The target is bacterial phosphoheptose isomerase.

Target sequence: MEQWTKKALLLRQNDKTLFFAGNGASASMASHFSADVAKNAGIRTWVFTDPALLTAVSNDLSYEDSYAEPIKWFMKGGDMLVAISSSGNSPNIVRAVKSALQQGGTVVTLSGMREDNSIRQLGHLNFYLPGNTYGLAETGHAAILHYWMDTIEK

Starting minibinder: SIHNFIITPLDLVKILFEVGKKEYRKAKAKGEDGDEDVKELKKMLKKAKKYLKKAAKNGGKVEKDEVQYYLDKLMYFYRILILANL

Structure prediction before any mutation:
Amino acid sequence: MEQWTKKALLLRQNDKTLFFAGNGASASMASHFSADVAKNAGIRTWVFTDPALLTAVSNDLSYEDSYAEPIKWFMKGGDMLVAISSSGNSPNIVRAVKSALQQGGTVVTLSGMREDNSIRQLGHLNFYLPGNTYGLAETGHAAILHYWMDTIEK
Amino acid sequence: SIHNFIITPLDLVKILFEVGKKEYRKAKAKGEDGDEDVKELKKMLKKAKKYLKKAAKNGGKVEKDEVQYYLDKLMYFYRILILANL
């Protein structure tokens, strides 16, 4: 947690961008905490779930590229991605993580369920929440994000 | 380099305790501390504080059923008072 806080404060100092990505309930978390971090921590944030963007990329390329392709367009070296996946194996989140690494970004992952899940193996800071229910993973990831946001607010 | 962190049930109890404390303070500042759910949150936070001190004295070793009790209770309050307002 402390390393994530320090890196987030450095993002603010260096005028870098923080991206969030997730599916379903994790997309809701991505949108909510993107807004909270921008409002309360003064960090430029963005999500990729505008309907025009999401449908155009998914329709013209693939859904598994839905976040990876916009990351190639918008992420610069020194930016950060927070990737949220209850399973840790969602194809579009795995591709997003790989794309962010290729862009020279710092990657933070929140995962659950299987201990050997993909994004847990890929990020720079990986937070794994053991458990076999979506309710635990979703509530636990929201609590982790809330706690972390409280450590970086102005 | 790559850093991997396992969020144990005890770690999640600690996280929910800190989030719950801050949200209780916000509710109190708004004059909402008379609400029954907020009163119950305060009581639960006092019990959780004592439990976390006990767990720290025991080197972080905990009984599975006891940590799960506090986890379930704090997750309940997080869902009804905090997550519902996201």

All structures and changes in binding described here are computed predictions, not measurements.

Trial 1. What do N4P, I7K, E18S and L83F do to the starting design?

Result: Predicted binding is far weaker, so the starting design remains the incumbent, the best so far. In it, binder Asn4 hydrogen-bonds to target Asn126, and binder Ile7 nestles against target Phe127, Tyr128, Leu129 and Ile144. The variant cannot be placed reliably. Proline may distort the binder's strand, while lysine brings charge to a hydrophobic patch.

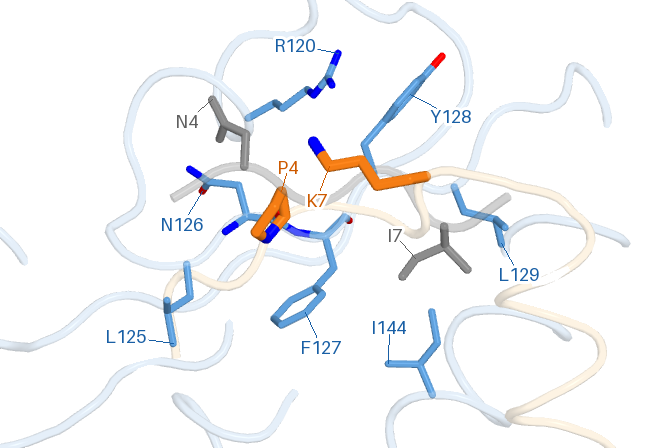
I7K and N4P overlaid on the earlier pose, with old side chains gray, new ones orange and target residues, including Asn126 and Phe127, blue. Only one of the repeated predictions is pictured each time, with dashes for its possible hydrogen bonds; the description keeps to bonds found in a majority of the models.

Trial 2. How does the incumbent fare with L12Q, E18Q, Y78W and L86E?

Result: The variant scores far below it. Binder Trp78 loses the tyrosine's contact with target Thr139 and its hydrogen bond to the target's Ala142 backbone. Binder Gln12 loses target Gly140, and binder Glu86 sits near target Asp36, where like charges may repel.

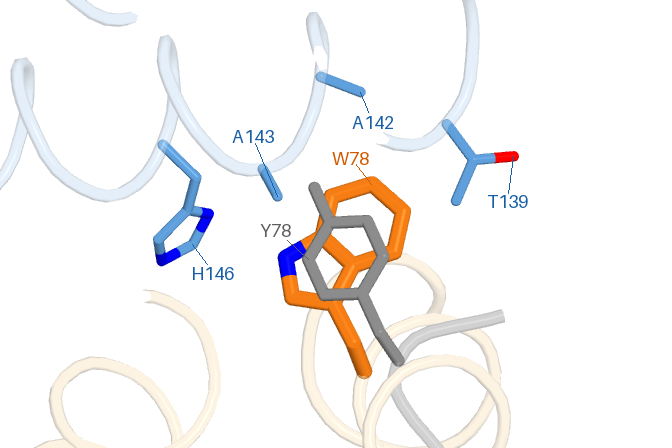
Y78W beside target Thr139, Ala142, Ala143 and His146.

Trial 3. What follows from I2L, H3K, R79P and I82V?

Result: Computed binding goes down sharply. Binder Lys3 gains a hydrogen bond to target Gln3, but binder Pro79 gives up arginine's hydrogen bond and packing with target Thr139. Proline probably also disturbs the binder's third helix.

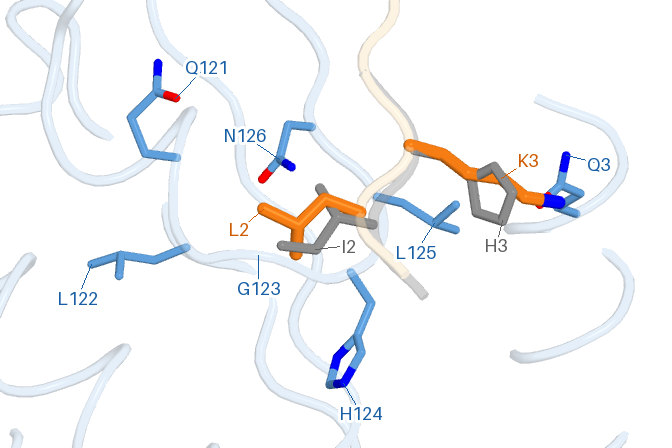
H3K and I2L near target Gln3, His124 and Leu125.

Trial 4. How do I2W, I6F, R79K and L86V affect the prediction?

Result: This is expected to be a weaker binder. Its Trp2 gains packing against target Lys7, Thr106, His124 and Leu125, and its Phe6 reaches target Tyr128. However, binder Ile7 loses target Phe127 and Ile144, and binder Tyr78 loses target Thr139. New peripheral contacts may not compensate for central ones.

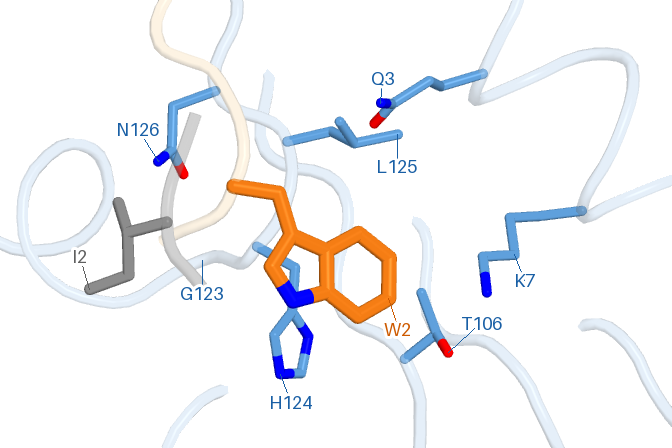
I2W beside target Lys7, Thr106, His124 and Leu125.

Trial 5. What happens with I2M, N4I, I6A and L12K?

Result: Predicted binding is much weaker, and the bound arrangement is uncertain. Binder Leu12 lies against target Leu129 and Gly140 in the incumbent, a nonpolar setting that probably suits lysine poorly. The substitutions also remove side chains that meet target Asn126 and Pro130.

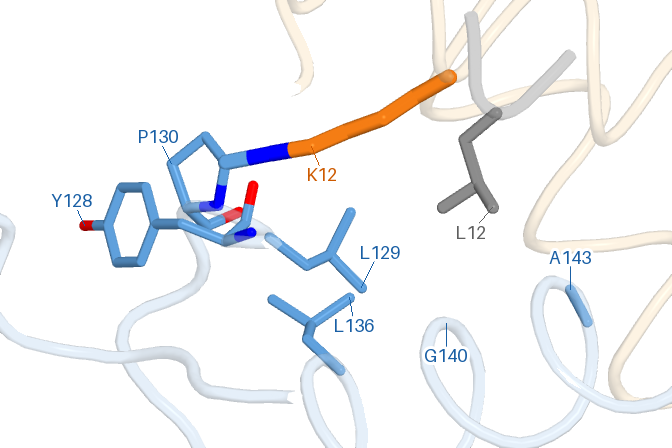
L12K near target Leu129 and Gly140.

Trial 6. Where do G34N and D65K leave the design?

Result: It scores about level with the incumbent, which stays. These binder positions, in a loop and the third helix, make no lasting target contact before or after.

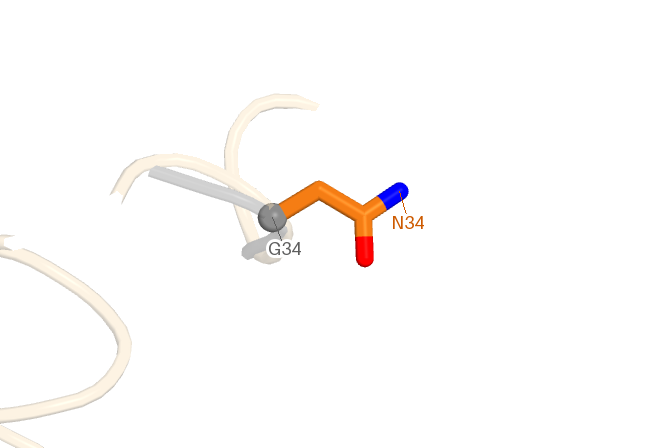
G34N, with no target residue close enough to draw.

Trial 7. What is the effect of H3N, I15P, I82V and L86F?

Result: The variant is far inferior by the score. Binder Ile15 touches target Ala143, Ile144 and Tyr147, whereas proline keeps only the last and may bend the first helix. Binder Phe86 also loses target His32, although binder Asn3 adds a hydrogen bond to target Gln3.

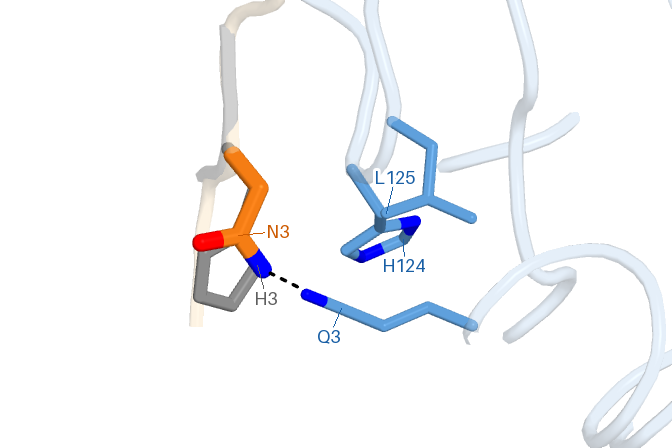
H3N beside target Gln3, His124 and Leu125.

Trial 8. How does a variant with F5Q, L16D, V19I and Y78R compare?

Result: Computed binding goes down steeply, with no dependable placement. In the incumbent, Phe5 rests on target Phe127, while binder Leu16 and Tyr78 cover target Ala143. Polar and charged replacements plausibly match these hydrophobic surfaces badly.

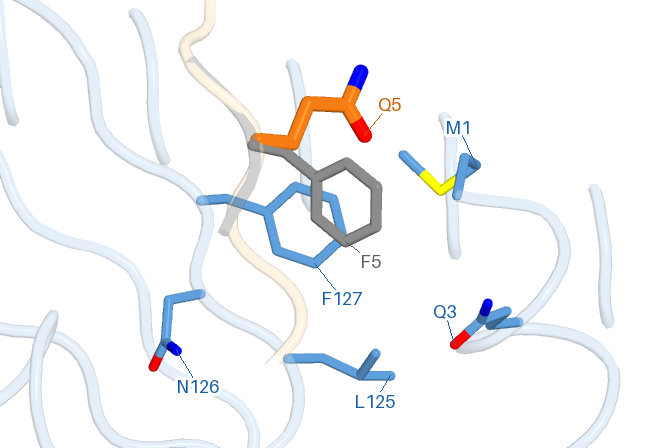
F5Q near target Asn126 and Phe127.

Trial 9. What comes of N4Y, I7A, K22R and R79K?

Result: The design scores far below the incumbent, and its position on the target is unresolved. Alanine is probably too small to fill the space binder Ile7 occupies, and binder Asn4's hydrogen bond may also be missed. Neither effect is isolated.

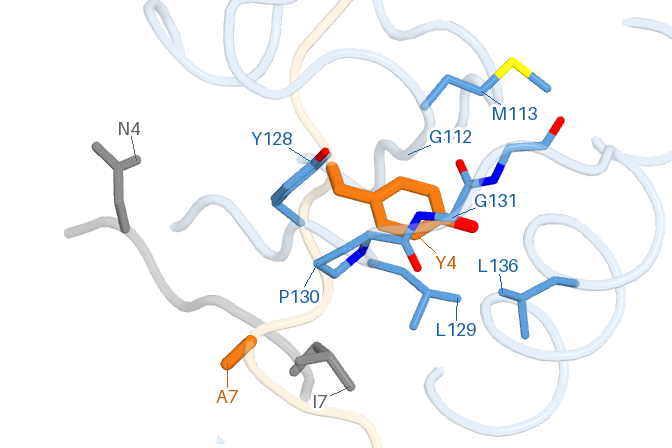
I7A and N4Y overlaid on the earlier pose, with target Tyr128, Leu129 and Pro130.

Trial 10. What do Y78F and L86Q do?

Result: Predicted binding is stronger, and this variant becomes the incumbent. Binder Phe78 gives up the hydrogen bond to target Ala142 but keeps the ring's packing and adds target His146. That histidine trades its contacts with binder Glu23 for a hydrogen bond to binder Gln86 and packing with binder Ile82. This rearrangement may explain the gain, though the two substitutions cannot be credited separately.

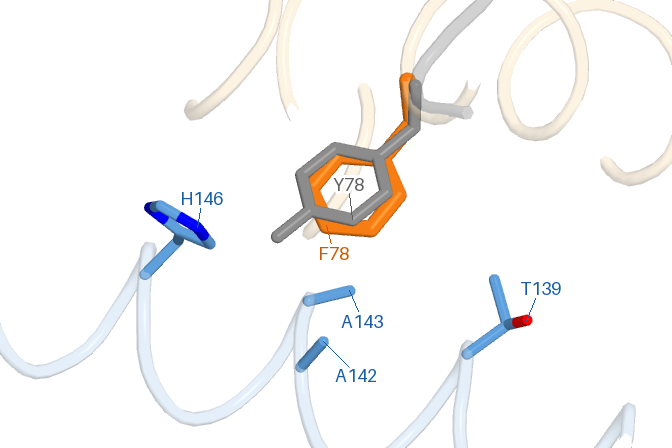
Y78F beside target Thr139, Ala142, Ala143 and His146.

Trial 11. How does the new incumbent respond to K22R and F78I?

Result: The variant is expected to be a much weaker binder. Its Arg22 keeps the salt bridges to target Asp150 and Glu153, but its Ile78 has no stable target contact. Losing the aromatic ring is the likelier cause.

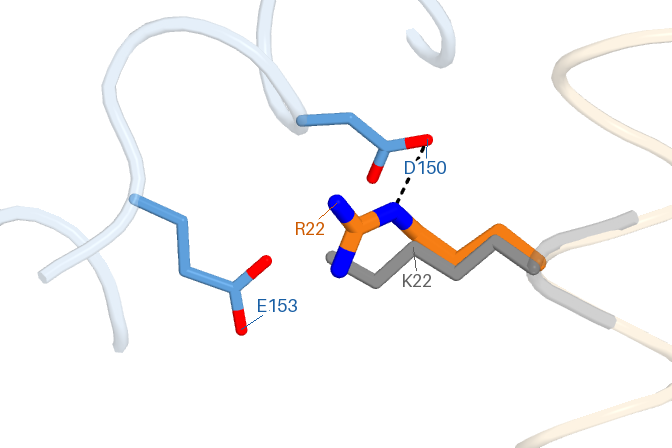
K22R beside target Asp150 and Glu153.

Trial 12. What happens with E18Q and R79Y?

Result: Computed binding goes down. Binder Gln18 still lies against target Tyr147, while binder Tyr79 loses arginine's contact with target Thr139. Either the ring's bulk or the charge removed at binder position 18 could contribute.

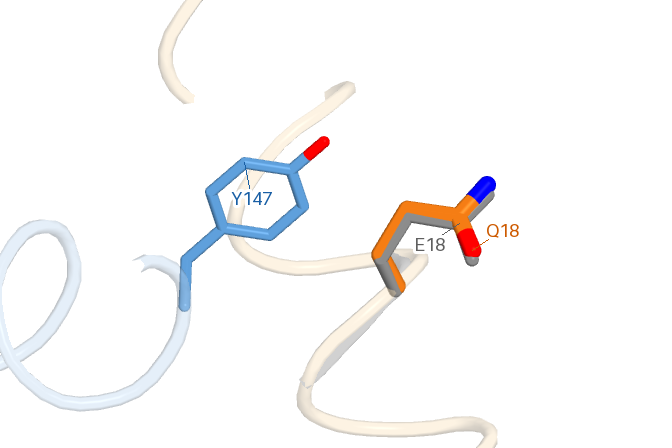
E18Q beside target Tyr147.

Trial 13. Where do I2S, F5L, I7P and I82L place the design?

Result: It scores far below the incumbent, and no trustworthy complex emerges. The backbone of binder Ile7 normally hydrogen-bonds to target Tyr128. Proline, rigid and lacking an amide hydrogen, probably disrupts this strand pairing, while F5L removes a ring that meets target Phe127.

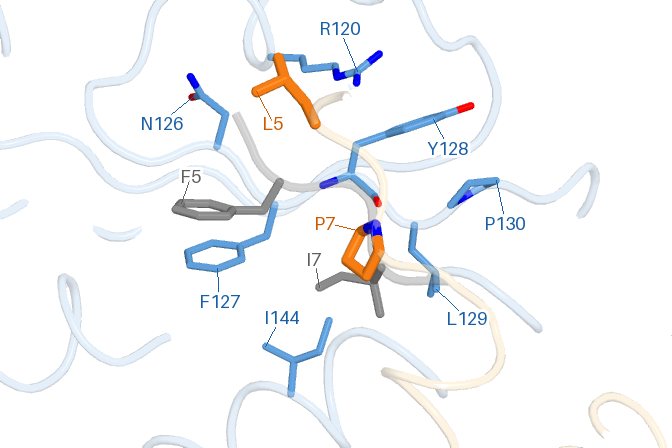
I7P and F5L overlaid on the earlier pose, near target Phe127, Tyr128 and Ile144.

Trial 14. What is the effect of H3Q, K30D, K64E and R79Q?

Result: Predicted binding is essentially unchanged, and the incumbent stays. Binder Gln3 loses contact with target Gln3 but preserves the backbone hydrogen bonds to target His124 and Asn126. Binder Gln79 still touches target Thr139, and the other two positions do not engage the target.

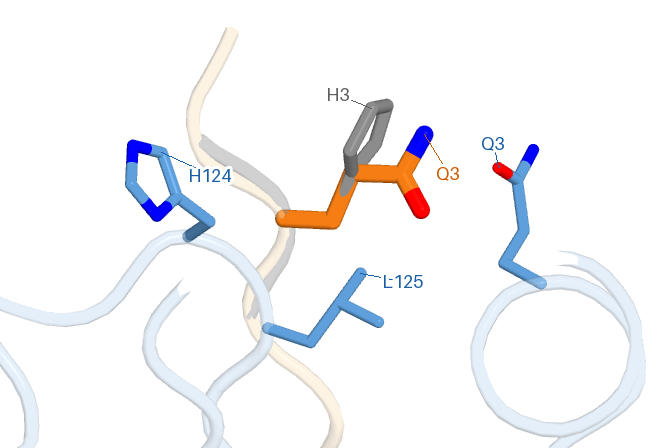
H3Q beside target Gln3, His124 and Leu125.

Trial 15. How do E18H, R25E, L52I and V62D fare?

Result: Computed binding holds about steady, and these substitutions are not kept. Binder His18 stays against target Tyr147 and adds a hydrogen bond to target Asp150, without evident net benefit. The remaining positions lack persistent target contacts.

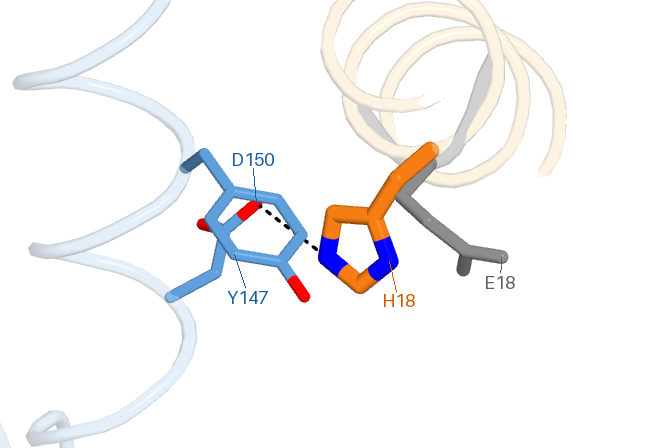
E18H beside target Tyr147 and Asp150.

Trial 16. What follows from G20L, A27K, K64E and R79E?

Result: The variant is superior by the score and becomes the incumbent. The contacts do not explain why: binder Glu79 only grazes target Thr139, where arginine was packed, and the other positions stay clear of the target. Replacing glycine may stabilize the first helix, but no trial isolates that change.

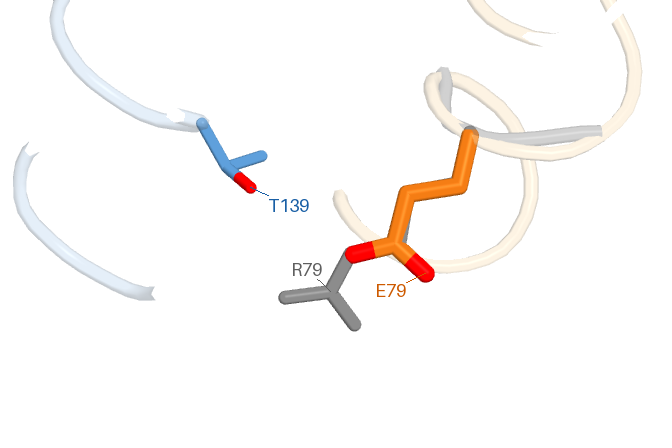
R79E beside target Thr139.

Trial 17. What do F5P, I15H, F78L and I82V do to this incumbent?

Result: Predicted binding is far weaker, with no reliable binding geometry. Every replaced side chain supplies hydrophobic packing, against target residues including Phe127, Ala143 and His146. Proline at binder position 5 probably also breaks backbone pairing with target Asn126 and Tyr128.

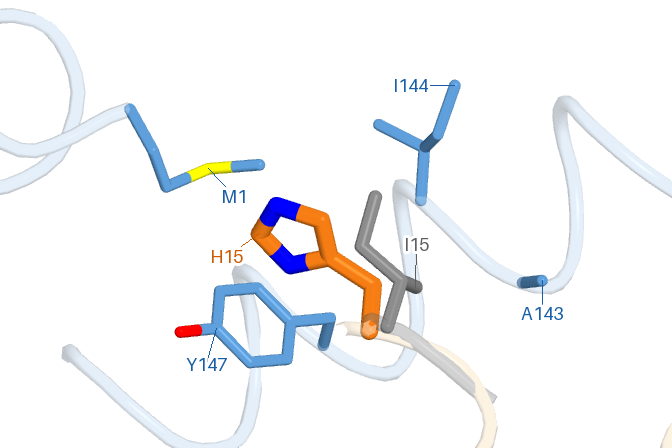
I15H overlaid on the earlier pose, near target Ala143, Ile144 and Tyr147.

Trial 18. How does a variant with K22Y and L83N compare?

Result: It scores below the incumbent. Binder Tyr22 hydrogen-bonds to target Glu153 but forfeits lysine's salt bridges to that residue and target Asp150, which suggests that positive charge matters here. Binder position 83 only brushes the target in either form.

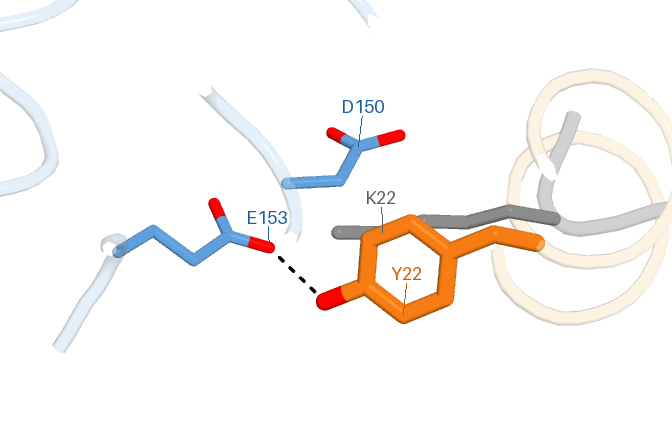
K22Y beside target Asp150 and Glu153.

The best design comes from trial 16. It carries G20L, A27K, K64E, Y78F, R79E and L86Q, has a confidently predicted interface, and is expected to be a much stronger binder than the starting design.

Final sequence: SIHNFIITPLDLVKILFEVLKKEYRKKKAKGEDGDEDVKELKKMLKKAKKYLKKAAKNGGKVEEDEVQYYLDKLMYFFEILILANQ

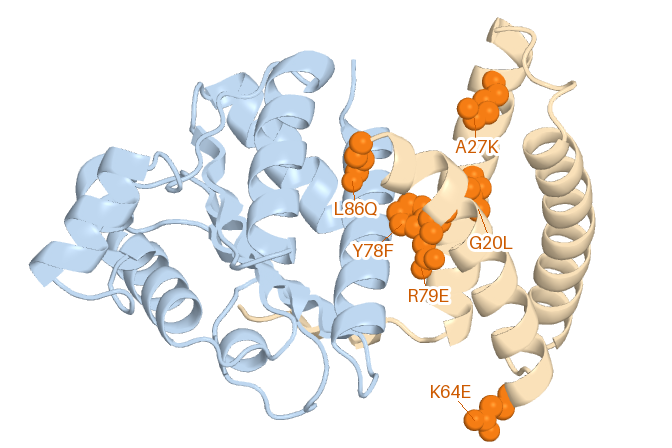
The final complex, with the target pale blue, the binder pale orange and side chains changed from the start as orange spheres.

The predictions favor a binder whose strand, at positions 3 to 7, pairs with the backbone of target His124, Asn126 and Tyr128. Binder position 3 tolerates glutamine, while positions 5 and 7 appear to need substantial hydrophobic side chains, phenylalanine and isoleucine, against target Phe127 and its neighbors. On the binder's first helix, nonpolar Leu12, Ile15, Leu16 and Val19 cover the target helix from Gly140 to Tyr147, and a positive charge at binder position 22 complements target Asp150 and Glu153.

Near the binder's C-terminus, the favored combination is Phe78, Ile82 and Gln86 around target His146, with the glutamine also hydrogen-bonding to target His32. Binder position 79 need not be arginine, since glutamine and glutamate are both accommodated.

Because the substitutions come in groups, lessons about single positions are inferences. With that limit, the predictions argue against proline in the binder's strand or contacting helices, polar or charged groups at its hydrophobic positions, a smaller side chain at 7, tryptophan or a nonaromatic residue at 78, glutamate at 86, and removal of the positive charge at 22.